The target is the immunity protein Imm1: MTFRSKETLDAWIEEFQQFGYPLVVKVIPQDGSLGRDTGLVGITMMNAQTVTYIEPDVPGGNTWRITFESRDTDLRLGAGGALALSTELAMVSALCAFLETKSHAFVGEDPADADELRPD

The starting binder is a nanobody, numbered sequentially along its chain: EVQLVESGGGLVQAGGSLRLSCAASGSISTRVLQRWYRQAPGKQRELVASITKSGSTSYVDSVKGRFTISRDNAENTLYLQMNSLKPEDTAVYYCWDLYYGGEFSAYWGQGTQVTVSS

Every structure and binding effect described here is a computational prediction rather than a measurement.

Combining Arg35Ser, Tyr100Glu and Phe104Glu is predicted to impair binding severely. In the baseline, initially the starting binder, Arg35 hydrogen-bonds to target Gln30 and pairs with target Glu55. Tyr100 rests against target Val51, and Phe104 lies across target Ile28, Gly42, Ile43 and Val51. The variant has no reliable binding position, plausibly because it loses a salt bridge and brings charges to a nonpolar surface.

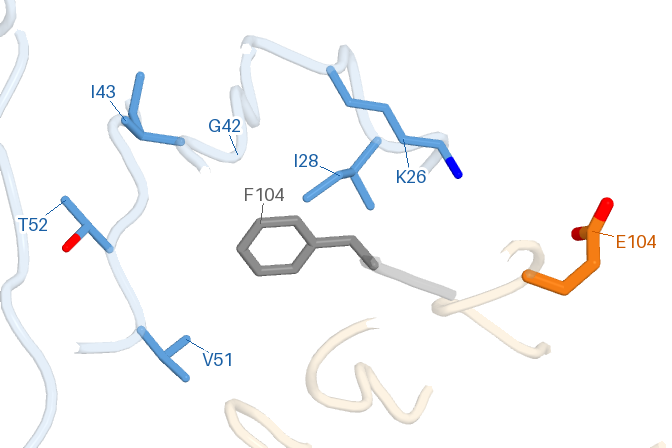
Phe104Glu is overlaid on the baseline pose near target Ile28, Ile43 and Val51, with the old side chain gray, the new one orange and target residues blue. The close-ups each come from a single predicted structure, whose polar contacts are dashed; only those that persist from model to model count as bonds in the text.

Modeling suggests that, with Lys53Tyr, Trp96Asn and Leu98Ser, the binder loses much of its affinity. Lys53 in CDR2 normally forms a salt bridge with target Asp72. In CDR3, Trp96 covers target Gln30 and Leu40 and hydrogen-bonds to the Pro29 backbone, while Leu98 meets target Ile28. No dependable complex emerges, perhaps because small polar residues cannot fill the same space.

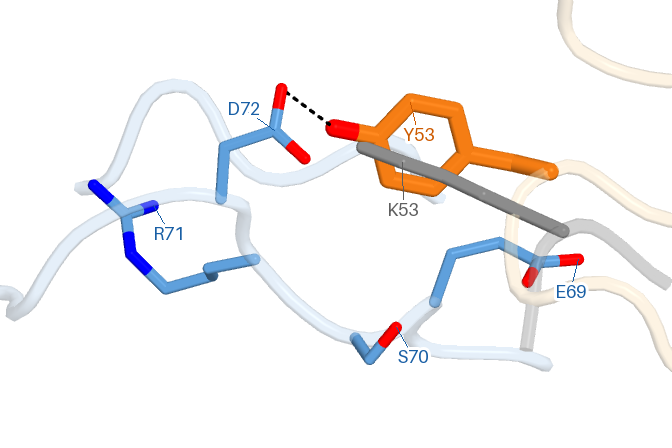
Lys53Tyr is shown with target Glu69, Ser70 and Asp72.

If the binder acquires Ser54Asp, Tyr100Phe and Phe104Asp, the complex is expected to be far less stable. The binder's placement becomes uncertain. Ser54 only grazes target Glu69 and Ser70, so aspartate there could meet a like charge. Position 100 stays aromatic, but position 104 again exchanges a ring for an acid, which is costly to bury.

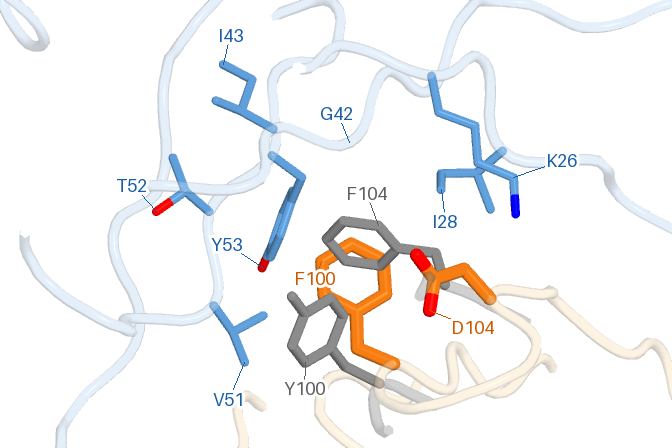
Phe104Asp and Tyr100Phe are shown with target Ile28, Ile43 and Val51.

Together, Leu98Pro, Tyr100Gln and Phe104Asn are predicted to weaken binding greatly. These CDR3 edits remove side chains that cover target Ile28, Ile43 and Val51, and the model finds no convincing fit. No charge is added, so lost nonpolar surface may be enough, although proline could also distort the loop.

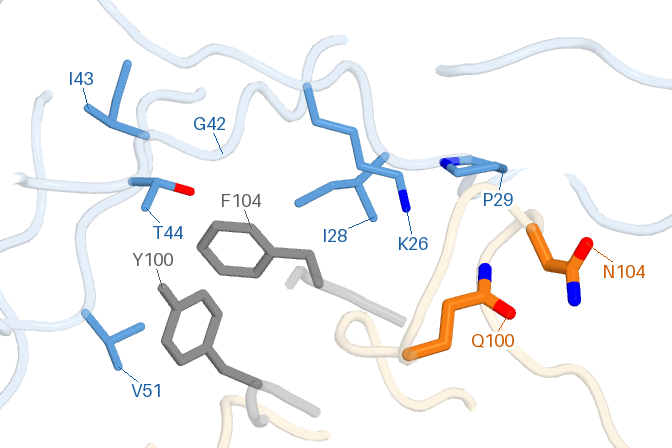
Phe104Asn and Tyr100Gln are overlaid on the baseline pose beside target Ile28, Ile43 and Val51.

Modeling indicates that Lys53Arg, Trp96Tyr and Phe104Asn cost the binder much of its affinity. The first two edits retain a positive charge for target Asp72 and a ring for target Gln30 and Leu40, yet no trustworthy complex forms. Asparagine at 104, the least conservative edit, is the natural suspect, though its effect is not isolated.

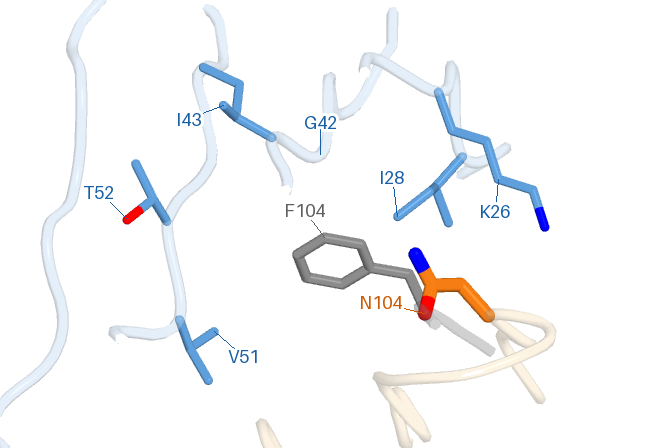
Phe104Asn is shown with target Lys26, Ile28, Ile43 and Val51.

With Lys53Asn, Trp96Ser and Tyr100His, the complex is predicted to be much less stable. The binder has no well-defined position even though Phe104 remains. That ring apparently cannot hold the interface once the charge facing target Asp72 and the bulk over target Gln30 and Leu40 are gone and position 100 is more polar.

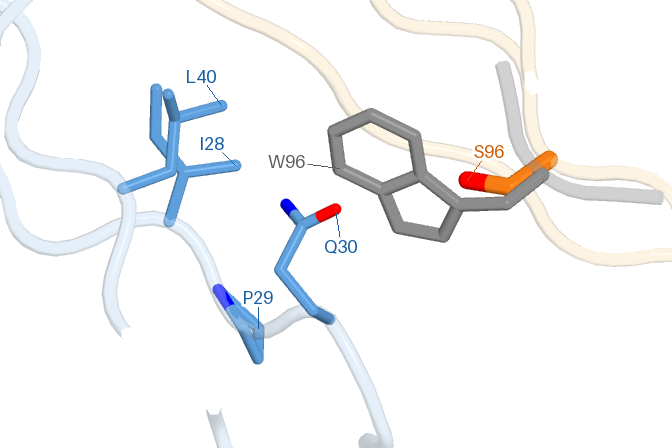
Trp96Ser is shown with target Pro29, Gln30 and Leu40.

The edits Arg35Thr, Lys53Tyr and Tyr100Gln are expected to impair binding. Threonine loses arginine's links to target Gln30 and Glu55, and glutamine only brushes target Ile43, Thr44 and Val51. The binder's new Tyr53 hydrogen-bonds to target Asp72 and leans against Val51 and Glu69. However, the binder shifts, drawing its Leu33 off target Tyr53 and its Trp96 off target Gln30 and Leu40. The new contacts seem not to repay those lost.

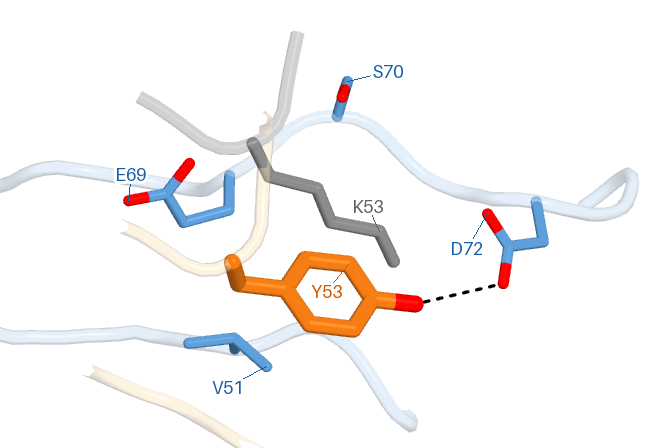
Lys53Tyr is shown with target Val51, Glu69 and Asp72.

Modeling suggests that, with Val32Ser, Ser58Glu and Glu103Asp, the binder gains affinity. In CDR1, Val32 sits against target Val51, Tyr53 and Glu69, whereas serine offers Glu69 a hydrogen bond. Positions 58 and 103 previously had no lasting contact. Now Glu58 in CDR2 forms a salt bridge with target Arg65, and Asp103 in CDR3 forms another with target Lys26. Each edit supplies a polar partner for a target charge, so any may contribute. This variant becomes the baseline.

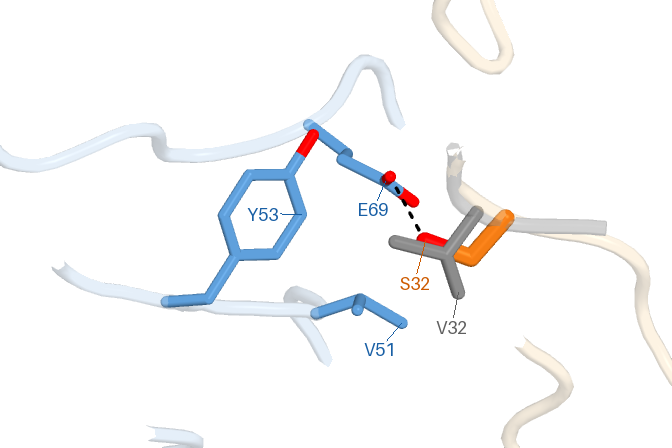
Val32Ser is shown with target Val51, Tyr53 and Glu69.

Should the binder acquire Ser32Lys, Leu98Tyr and Asp103Glu, the modeled complex becomes far less stable. Lysine gives up serine's hydrogen bond to target Glu69 without pairing with it, despite their opposite charges. Glu103 keeps only a backbone hydrogen bond to target Lys26 in place of the salt bridge. Tyr98 reaches target Leu40 as well as Ile28, but Phe104 leaves target Val51, which may indicate crowding.

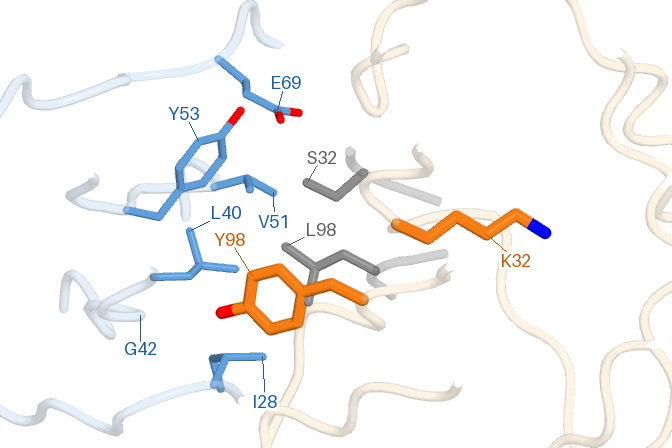
Leu98Tyr and Ser32Lys are shown with target Ile28, Leu40, Val51 and Glu69.

Introducing Thr30Gly, Ser54Gly and Ala106Asp is predicted to improve binding. Asp106 in CDR3 settles against target Ile28, which alanine only skimmed. Position 30 still makes no lasting contact, and position 54 still grazes target Ser70. The backbone of binder Leu33 gains a hydrogen bond to target Glu69, possibly because the glycines let the loops adjust. Meanwhile, Leu98 moves from target Ile28 to Tyr53, and Asp103 loses its bridge to target Lys26, so the contacts explain the gain only partly. This variant is the new baseline.

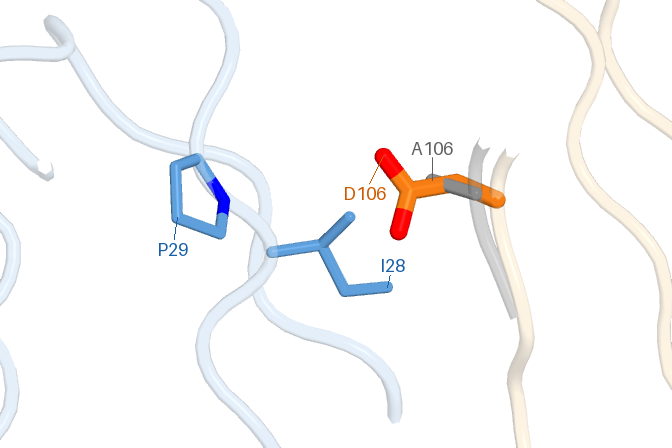
Ala106Asp is shown with target Ile28 and Pro29.

Modeling suggests that the binder loses affinity with Ser32Val, Thr52Ser and Asp103Thr. Valine meets target Val51 more firmly than serine, but Ser52 in CDR2 loses a faint contact with target Tyr53, and Thr103 no longer reaches target Lys26. Binder Leu33 loses its hydrogen bond to target Glu69, and binder Arg35 lies near the like-charged target Arg65. These polar penalties may outweigh the extra packing.

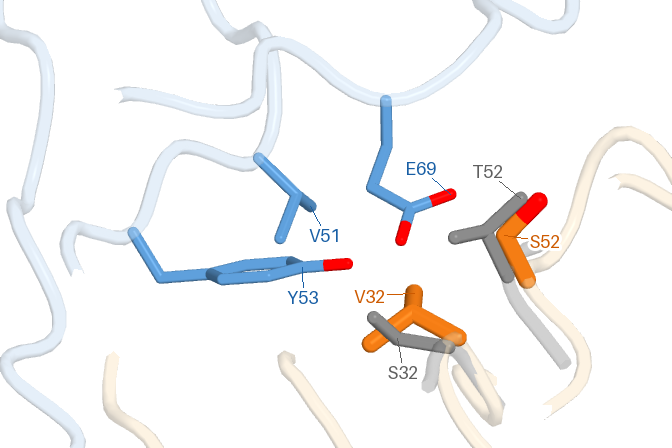
Ser32Val and Thr52Ser are shown with target Val51, Tyr53 and Glu69.

Given Ser32Asp, Leu33Phe and Leu98Tyr, the complex is expected to be much less stable. No credible arrangement is found. In the baseline, Leu33 touches target Leu40, and both leucines lie against target Tyr53, so two larger rings may compete for room. Aspartate also puts a negative charge where Ser32 borders target Glu69.

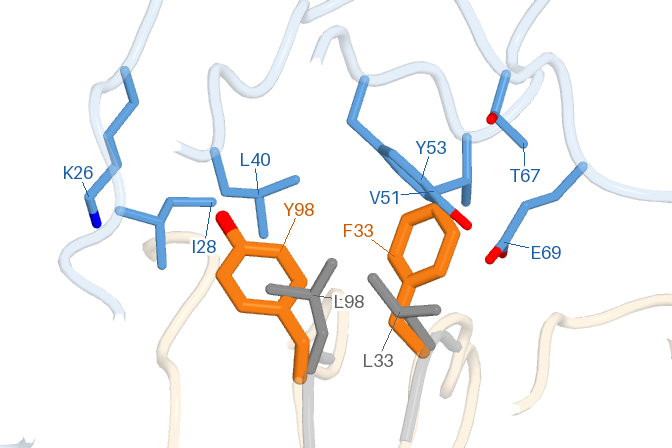
Leu33Phe and Leu98Tyr are overlaid on the baseline pose near target Ile28, Leu40 and Tyr53.

The combination of Leu33Ile, Lys53Arg and Gly54Ser is predicted to weaken binding. Arginine preserves lysine's contacts with target Glu69 and Asp72, and serine skims target Ser70 as glycine does. Isoleucine still meets target Leu40 and Tyr53, but the backbone hydrogen bond to Glu69 disappears. Either branching near the backbone or the loss of glycine's flexibility could be responsible.

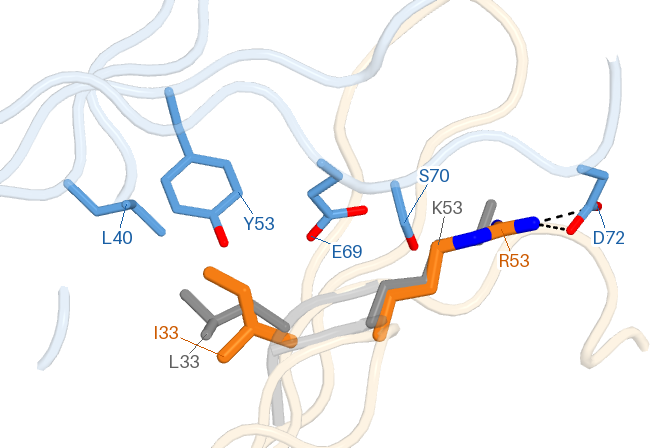
Lys53Arg and Leu33Ile are shown with target Leu40, Tyr53, Glu69 and Asp72.

Modeling points to a large loss of affinity with Gly54Leu, Leu98Ile and Asp103Thr. Leu54 presses against target Ser70, while its neighbor Lys53 comes away from target Glu69. Position 98 exchanges target Tyr53 for Ile28, and Thr103 drops the light contact with target Lys26. These modest changes do not readily explain so large a decline.

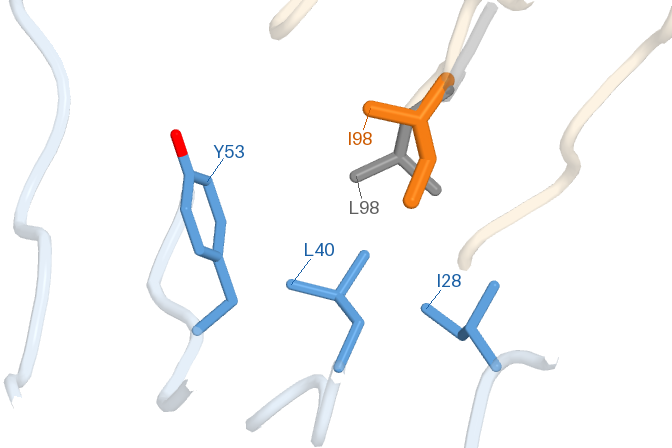
Leu98Ile is shown with target Ile28, Leu40 and Tyr53.

If the binder takes on Gly54Arg, Tyr100Arg and Phe104Tyr, the complex is predicted to be less stable. Arg54 merely grazes target Ser70, and Arg100 maintains the contact with target Val51. Tyr104 still covers target Ile28, Gly42 and Ile43 and adds hydrogen bonds to the backbone of target Ile43 and Thr52. It loses Val51, however, and binder Leu33 again loses its bond to target Glu69. New hydrogen bonds need not pay off, since polar groups must shed water to form them.

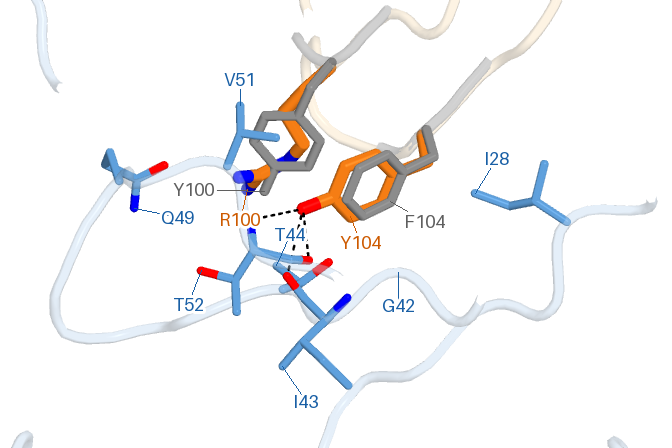
Phe104Tyr and Tyr100Arg are shown with target Ile28, Ile43, Val51 and Thr52.

Together, Gly54Ser, Glu58Asp and Phe104Pro are expected to impair binding greatly. Ser54 remains in light contact with target Ser70, and Asp58 keeps the salt bridge to target Arg65. Proline lies against target Lys26, Ile28 and Gly42 but no longer reaches Ile43 or Val51. That reduced coverage is the likeliest cause, even though binder Tyr100 gains a hydrogen bond to the target Ile43 backbone.

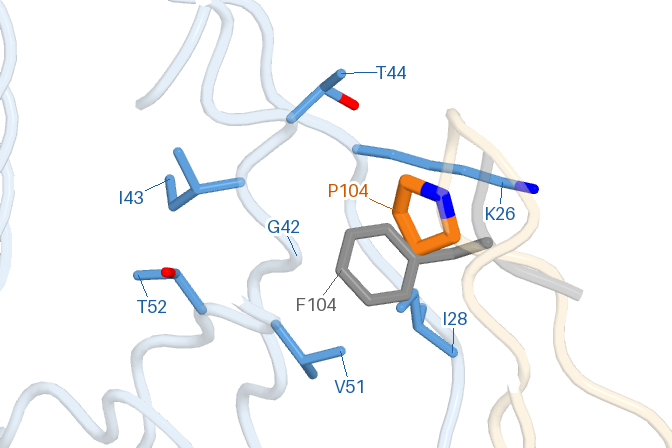
Phe104Pro is shown with target Lys26, Ile28, Ile43 and Val51.

The best design overall is the last baseline, which carries Thr30Gly, Val32Ser, Ser54Gly, Ser58Glu, Glu103Asp and Ala106Asp. It has a confidently modeled interface and is predicted to bind far better than the starting nanobody.

Its sequence is: EVQLVESGGGLVQAGGSLRLSCAASGSISGRSLQRWYRQAPGKQRELVASITKGGSTEYVDSVKGRFTISRDNAENTLYLQMNSLKPEDTAVYYCWDLYYGGDFSDYWGQGTQVTVSS

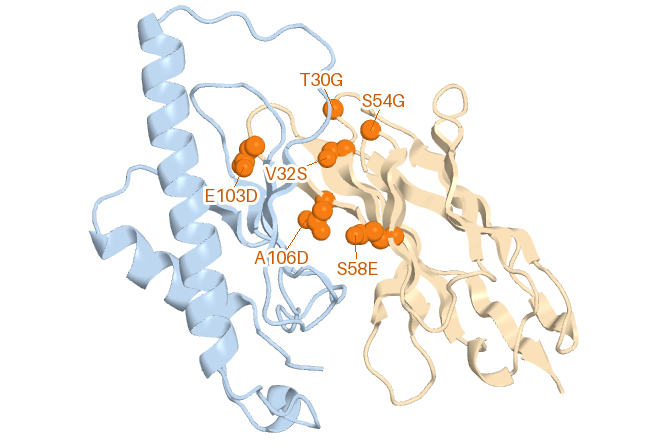
The final complex is shown with the target pale blue, the binder pale orange and side chains that differ from the start as orange spheres.

Against Imm1, the predictions favor a nonpolar center flanked by matched polar groups, although no edit is tested alone. The center calls for binder Phe104 over target Ile28, Gly42, Ile43 and Val51, with binder Tyr100 beside it. Binder Trp96 covers target Gln30 and Leu40, and leucines at binder positions 33 and 98 fit against target Tyr53. From the framework, Tyr37 and Trp108 also engage target Gln30.

Around this center, the predictions favor positive side chains at binder positions 35 and 53, facing target Glu55 and Asp72, and an acid at binder position 58, facing target Arg65. Target Glu69 appears best served by a hydrogen bond from the Leu33 backbone. The favored binder also has small residues at 30, 32 and 54 and aspartates at 103 and 106, though their individual contributions are uncertain.

The predictions disfavor variants that put small or charged residues at binder position 104, shrink Trp96, remove Arg35, place a charge at 32, or replace either central leucine, even with isoleucine.